Q: The target is a phosphoesterase from Gammaproteobacteria, possibly one domain of it. Which part of its surface does the starting minibinder cover?
Target sequence: MRINTDIGVISDTHGQARPEALAALADCELILPVGDIGKPEVMDTLSEQAQVVAIRGNVDQGDWAMAYPETQEITVNGLRIQMVHRHQDIPTLLPDNPCDVILFGHSHKPFNETKEGVLYFNPGSAGPRRFSLPVTVGRLRVTDSGVQGHIQELDVSKPRKRK
Starting binder sequence: MIYIKESEIDKKTGEPVYEAIDEKLNLTTIIRPIKKSPKGIPFVQINGKLYLIASEENLKLLKKEEPDAYKEYKKRGVEILIIK

Predicted starting complex, target first:
């Protein structure tokens, strides 16, 4: 049993690895990017601080992006996770296998609800702010009683001094 | 450490499915081939890097019977994952 081991979830970075997002996930040994990464350098940066298993989103184009699948299935500490970028693609792209968590992105809107024993989780967007939506990352916490999702709003400030 | 094993056949595509296992993280990732070599050896991509999936026996045969192909894969930066 692993106590206080959280899985980082990040989405819709759109080419930007915000220092606030990296700091928020710095203690995670596993980070799951759920698409619309934007640039391969974001993946390089995330991989420096954690093991990363990622999918591509609709804006991820070009040769670098084709190396990431549109969907992914993983099991970690007994937790069965399926990943797809757009919520509407769940019935067509995800396998009909039992799972505990379905991760998605695309809308930039945080979502954290359990339906029929499955956690549906969107970490929101860690990229450029859109309208009144927050800039966020997500975390999954696995306990003996199940999985809990948490959305963390980032304190993004302007301007940045360097880096 | 990451270890690769063959799982089952994907019912929709007819292609083999592999599992990448990281024992430190207790993590299993489902991996599907993206293409095959002309001799039928599968290629997979994991986080932007291309790999050739081979048994130890098939790797020995590739080196012995197709040394130019083996050298070309290595020259192009294709790494080889040994299936157990």
């Amino acid at each position: 049993m692993r106590i206080n081991t959280d899985i980082g979830v990040i989405s819709d970075t759109h080419g930007q690895a915000r220092p606030e997002a990296l700091a928020a996930l710095a203690d995670c040994e596993l980070i799951l990017p759920v698409g619309d990464i934007g640039k391969p350098e974001v993946m390089d940066t995330l991989s420096e601080q954690a093991q990363v298993v990622a999918i591509r989103g609709n804006v991820d184009q070009g040769d670098w992006a084709m190396a990431y699948p549109e969907t992914q299935e993983i099991t970690v500490n007994g937790l069965r996770i399926q990943m797809v970028h757009r919520h509407q693609d769940i019935p067509t792209l995800l396998p009909d296998n039992p799972c505990d968590v379905i991760l998605f992105g695309h809308s930039h809107k945080p979502f954290n609800e359990t339906k029929e024993g499955v956690l549906y989780f969107n970490p929101g967007s860690a990229g450029p702010r859109r309208f009144s939506l927050p800039v966020t990352v997500g975390r999954l916490r696995v306990t003996d009683s199940g999985v809990q999702g948490h959305i963390q709003e980032l304190d993004v400030s302007k301007p940045r001094k360097r880096k | 450490m990451i270890y690769i094993k063959e799982s089952e056949i994907d019912k929709k595509t007819g292609e083999p499915v592999y599992e990448a296992i990281d024992e430190k993280l207790n993590l299993t990732t489902i991996i599907r081939p993206i293409k095959k070599s002309p001799k039928g050896i599968p290629f997979v991509q994991i986080n932007g890097k291309l790999y050739l999936i081979a048994s130890e026996e098939n790797l020995k045969l590739l080196k012995k019977e197709e040394p130019d192909a083996y050298k070309e894969y290595k020259k192009r930066g294709v790494e080889i994952l040994i299936i157990k």

A: Mainly the target's strand from Q72 to V76, with N77 just after it. The binder's N26, T28 and I30 pair with N77, T75 and E73 through backbone hydrogen bonds, so the two proteins continue each other's sheet. Around that strand lie greasy target residues such as L30, I74 and A67, the loop from Q51 to V53, and helices carrying acidic D44 and D63. Both the structures and the binding outcomes discussed here are computer estimates drawn from predicted interfaces; none has been measured.

Q: Take the starting design as the reference. The first candidate makes three changes around the pairing strand: L25I, L27Q and T28V. What happens?

A: In the reference, L25 rests on the target's E29 and Q51, L27 sits against L30 and I74, and T28 pairs with T75. Predicted affinity falls sharply, and the reference stays. The model cannot place this candidate reliably, so there are no new contacts to read. A likely contributor is L27Q, which puts a polar side chain against greasy L30 and I74, though the three changes are not separated.

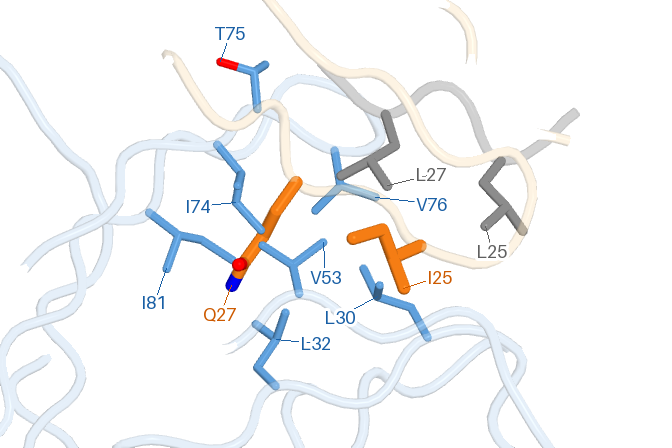
L25I and L27Q laid onto the earlier design's pose, old side chains gray, new ones orange, and target residues including L30, I74 and V76 blue. Dashes in these pictures mark polar contacts in a single prediction; the text counts only contacts that most of the models share.

Q: The next candidate changes the same strand: N26S, T28R and T29Q.

A: N26 pairs with the target's N77 and also touches it, T28 pairs with T75, and T29 lies over Q72 and I74. Computed binding goes down by a large margin, so nothing is carried forward. Again the placement is too uncertain to give contacts. Perhaps the long, charged arginine fits poorly where a small threonine sat, but the changes came as a set.

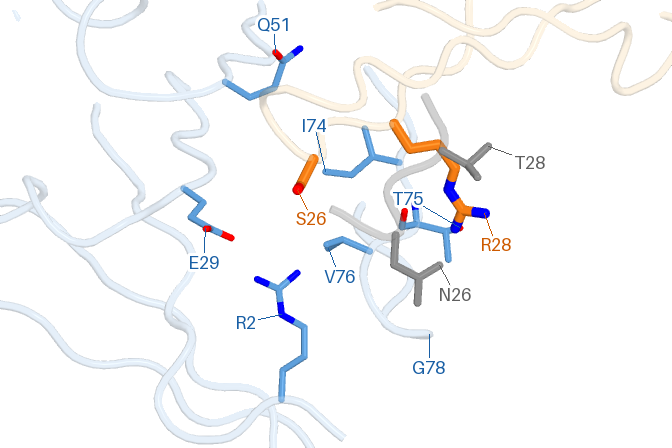
N26S and T28R laid onto the earlier design's pose, with target residues including E29, I74, T75 and V76.

Q: Now N47I, on the strand facing the target's Q51–V53 loop, together with A69V on the binder's second helix.

A: N47's side chain hydrogen-bonds to the backbone of V52, while A69 has no lasting contact with the target. This pair is predicted to stabilize the complex, and both changes enter the reference. I47 only grazes V52, but V69 now rests on D63. The whole pose also shifts: Q45 lets go of A67, touches P69 and hydrogen-bonds to Q72, and I34 reaches P69. The contacts don't show which change matters more.

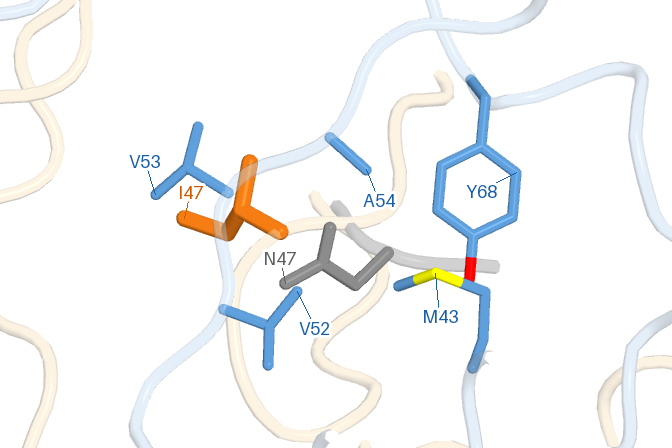
N47I, with target residues M43, V52, V53, A54 and Y68.

Q: With I47 and V69 in place, consider Q45L on the strand and E72Y on the second helix.

A: Q45 touches P69 and hydrogen-bonds to Q72; E72 lies against W64. Predicted affinity falls, and the reference is unchanged. L45 moves onto A67 and Y68, and Y72 covers D63 and W64, yet the neighboring I46 loses its backbone pairing with A67. Leucine's side chain cannot hydrogen-bond, which may be part of the cost, but E72Y is not ruled out.

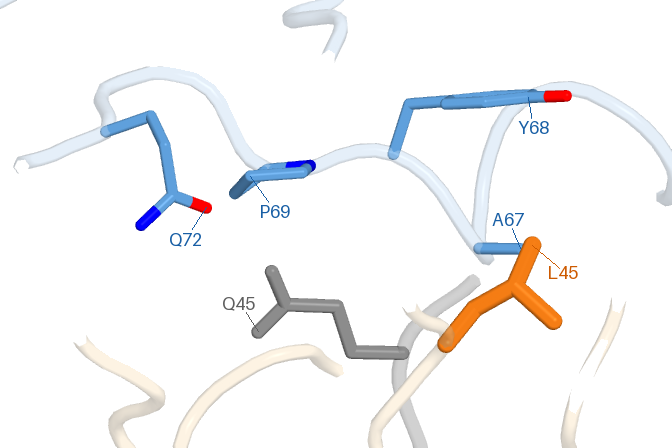
Q45L, with target residues A67, Y68, P69 and Q72.

Q: What about L27E in the pairing strand with K36H in a loop?

A: L27 fills the greasy spot by L30 and I74, and K36 lies along M66. Together the changes are predicted to destabilize the complex severely, and neither is kept. The model settles on no dependable pose. A negative charge set against greasy L30 and I74 is a plausible reason, though K36H could also contribute.

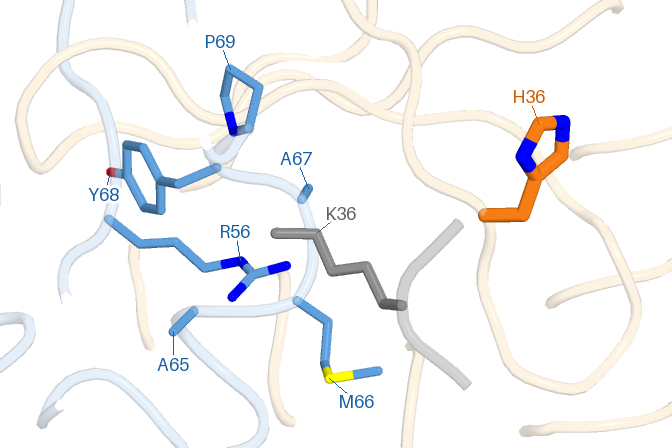
K36H laid onto the earlier design's pose, with target residues including A65, M66, Y68 and P69.

Q: The next candidate is Q45P with R76K, the latter on the second helix.

A: Q45 has its contacts with P69 and Q72. R76 does several jobs: a salt bridge with D44, a hydrogen bond to Y68 and contact with P40. Computed binding goes down, and the reference stands. P45 has only a slight touch on A67, K76 reaches nothing lasting, and I46 loses its pairing with A67 as the pose shifts. Proline's side chain cannot hydrogen-bond, and lysine, though still positive, does not recover arginine's contacts; either could matter.

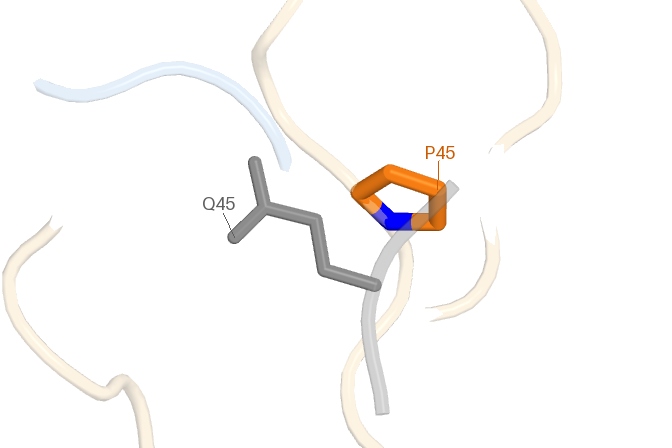
Q45P, with the old binder laid onto the new pose and no target residue close enough to be drawn.

Q: Next come N26G and T29V in the pairing strand, plus I34V in the loop after it.

A: N26 both pairs with and touches N77, T29 covers Q72 and I74, and I34 rests on P69. Predicted affinity is essentially level, so the reference is retained. G26 keeps the backbone pairing but loses the side-chain contacts. V29 holds Q72 and I74 and adds V53, while V34 has no lasting contact. Perhaps the greasier V29 offsets what G26 gives up, but the set cannot prove it.

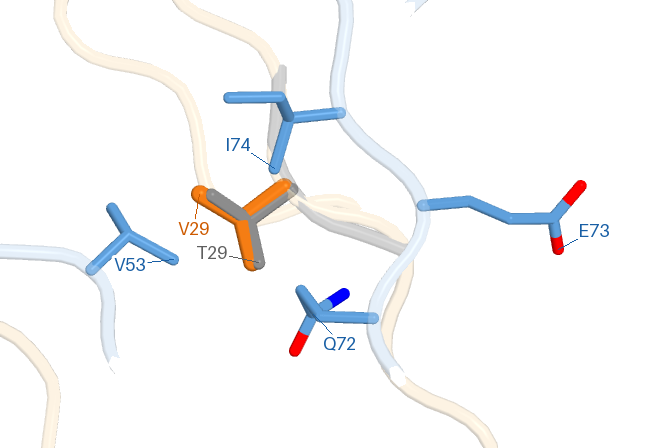
T29V, with target residues V53, Q72, E73 and I74.

Q: Another candidate combines I2L near the start of the chain, K36I in the loop and R76M on the helix.

A: I2 makes slight contact with Q51, K36 lies along M66, and R76 holds D44, Y68 and P40. The set is predicted to destabilize the complex, and none of it is carried forward. L2 and I36 have no lasting contacts, and M76 turns to W64. Methionine has no charge to offer D44, which probably hurts, although the other two changes may share the blame.

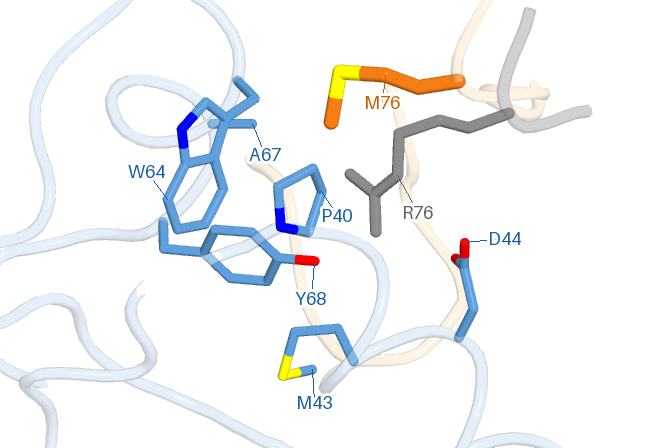
R76M, with target residues including P40, D44, W64 and Y68.

Q: I34V returns, now with P42I in a nearby loop and V78I beyond the second helix.

A: I34 touches P69; P42 and V78 have no lasting contact with the target. Computed binding goes up, and all three changes join the reference. Yet V34, I42 and I78 all lack lasting target contacts, so the interface does not explain the gain. An effect within the binder itself is possible, but nothing here shows it.

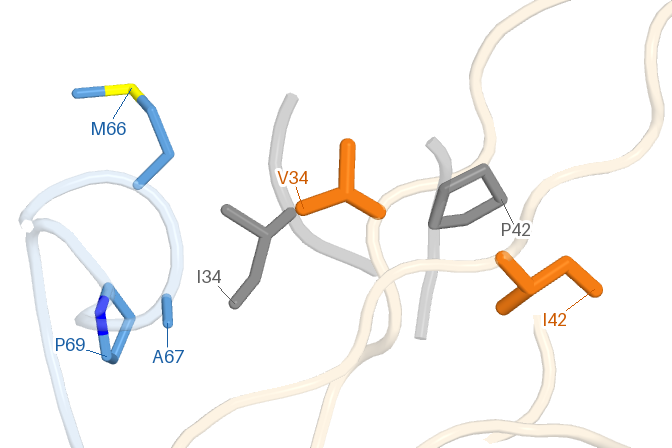
I34V and P42I, with target residues M66, A67 and P69.

Q: The reference now carries N47I, A69V, I34V, P42I and V78I. How does it take L27T with I30H, both in the pairing strand?

A: L27 sits on L30 and I74. I30 pairs with E73, rests on it, and makes a second backbone hydrogen bond to Q72. Predicted affinity falls steeply, and the reference holds. T27 reaches I74 and V76 but not L30; H30 keeps E73 but loses the bond to Q72. Threonine is smaller and more polar than leucine, a reasonable cause, but I30H cannot be excluded.

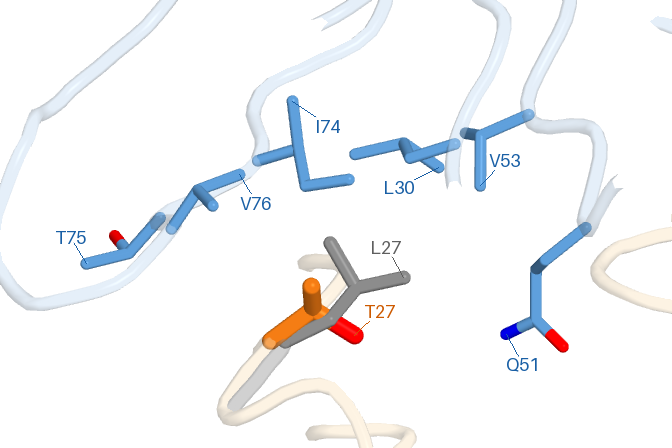
L27T, with target residues including L30, V53, I74 and V76.

Q: Consider L25I, Q45N and I47M, spread across the first loop and the 45–47 strand.

A: L25 covers E29 and Q51, Q45 holds P69 and Q72, and I47 lightly brushes Q51, V52 and V53. The trio is predicted to destabilize the complex badly, so it is dropped. I25 keeps both of L25's contacts and M47 gains firmer ones with Q51 and V53. N45, however, switches to A67 and Y68, and I46 loses its pairing with A67 as the pose shifts. Asparagine's shorter side chain may be the problem, but the trial does not isolate it.

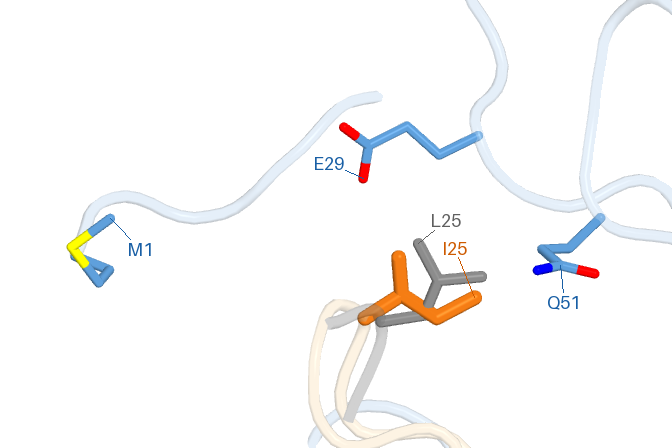
L25I, with target residues M1, E29 and Q51.

Q: And T29V and I30N in the pairing strand, with F43Y in a loop?

A: T29 lies over Q72 and I74, I30 has its backbone bonds to Q72 and E73, and F43 has no lasting contact. Computed binding goes down, and the reference remains. V29 again adds V53, N30 keeps every contact I30 had, and Y43 still meets nothing. The losses are elsewhere: K49 leaves D44, Y51 leaves A67, and R76 leaves P40. The contacts don't show which change causes them.

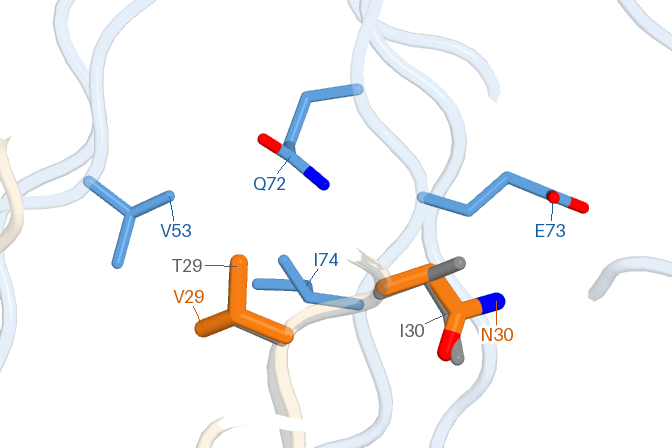
T29V and I30N, with target residues V53, Q72, E73 and I74.

Q: The next set is L27S, I47N and Y51M, the last on the binder's fifth strand.

A: L27 rests on L30 and I74, I47 grazes the Q51–V53 loop, and Y51 lies against A67. Predicted affinity drops heavily, and all three are discarded. S27 touches only V76, N47 only Q51, and M51 nothing lasting; Q45 also loses P69 and Q72. Small, polar serine is a poor replacement for leucine beside greasy residues, though the other changes may add to the damage.

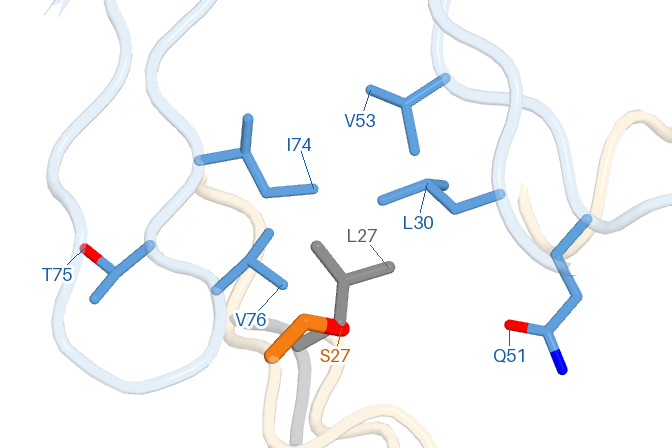
L27S, with target residues including L30, V53, I74 and V76.

Q: What of L25A, I30V and F43Q?

A: L25 covers E29 and Q51, I30 pairs with E73 and bonds to Q72, and F43 is idle. Computed binding falls a long way, leaving the reference as it was. The pose shifts: A25 now pairs with the target's I3, V30 keeps E73 but not Q72, and Q43 merely skims M66 and A67. I46 loses A67. Alanine is probably too small to cover what leucine did, but the shift blurs any single cause.

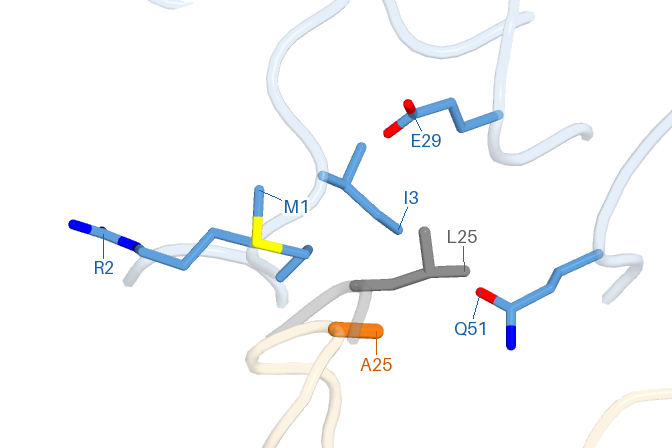
L25A, with target residues M1, R2, I3, E29 and Q51.

Q: Then R32M, just past the pairing strand, with I47V.

A: R32 forms a salt bridge with E73, and I47 touches Q51, V52 and V53 lightly. The pair is predicted to destabilize the complex strongly, and the reference is kept. M32 moves to P69, V47 keeps the same light contacts, and K49 loses D44. Losing the positive charge opposite E73 is the likeliest reason, since V47's contacts look unchanged.

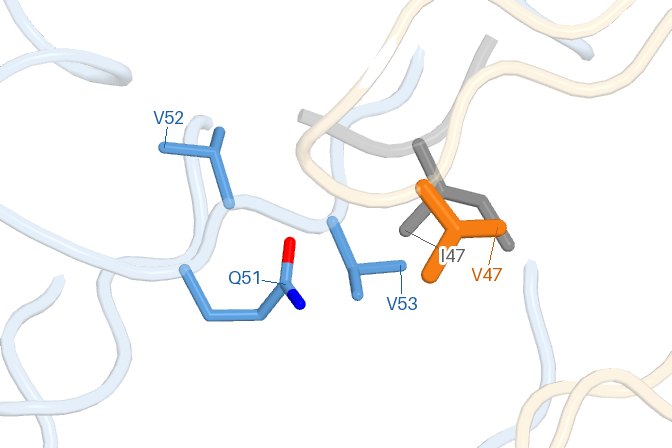
I47V, with target residues Q51, V52 and V53.

Q: Last, L25K with E72Q on the second helix.

A: L25 has E29 and Q51, and E72 makes slight contact with P40. Predicted affinity falls sharply, and neither change is adopted. K25 hydrogen-bonds to Q51 and touches I3 but leaves E29; Q72 on the binder has no lasting contact. Q45 also loses its bond to the target's Q72, and K49 loses D44. Lysine trades a greasy side chain for a charged one, which may not suit this spot, but E72Q changes a charge too.

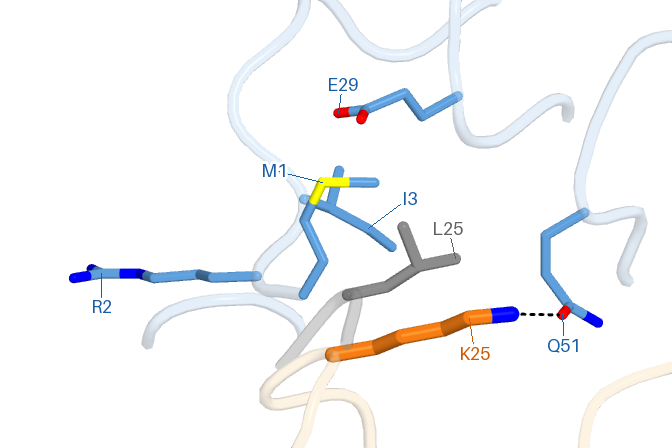
L25K, with target residues M1, R2, I3, E29 and Q51.

Q: So which design finishes best?

A: The reference with N47I, A69V, I34V, P42I and V78I. Its predicted affinity is far above the starting design's, and the model places its interface with confidence.
Final binder sequence: MIYIKESEIDKKTGEPVYEAIDEKLNLTTIIRPVKKSPKGIIFVQIIGKLYLIASEENLKLLKKEEPDVYKEYKKRGIEILIIK

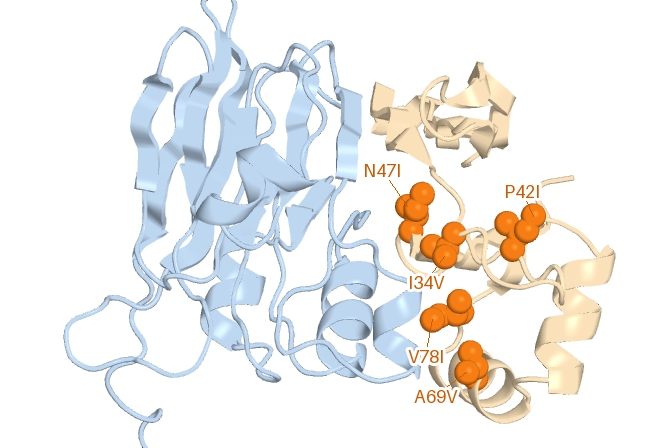
The whole final complex, target pale blue and binder pale orange, with the side chains that differ from the start as orange spheres.

Q: What does this target want from a binder?

A: The predictions favor a strand that pairs with the target's E73, T75 and N77, as I30, T28 and N26 do. Position 27 should stay large and greasy against L30 and I74: every candidate with glutamine, glutamate, threonine or serine there falls far. Leucine at 25 also looks worth keeping, since isoleucine, alanine and lysine all appear in heavy losses, though always with other changes. Position 29 seems more tolerant, as valine appears in one level result and one loss.

Charge matters at the edges. Arginine at 32 faces E73 and arginine at 76 faces D44, and candidates replacing either one lose. Glutamine at 45, which reaches P69 and Q72, is also favored over leucine, proline or asparagine, again with companions in each test. Isoleucine at 47 and valine at 69 arrived together in a gain, so their shares are unknown. The gain from I34V, P42I and V78I has no explanation in the contacts.

What to avoid, then, is polar or charged side chains at 27, loss of the positive charges at 32 and 76, and changes that cost I46 its pairing with A67. One loose end is the binder's E66, which sits near the target's D63 with the same negative charge; no candidate tests it.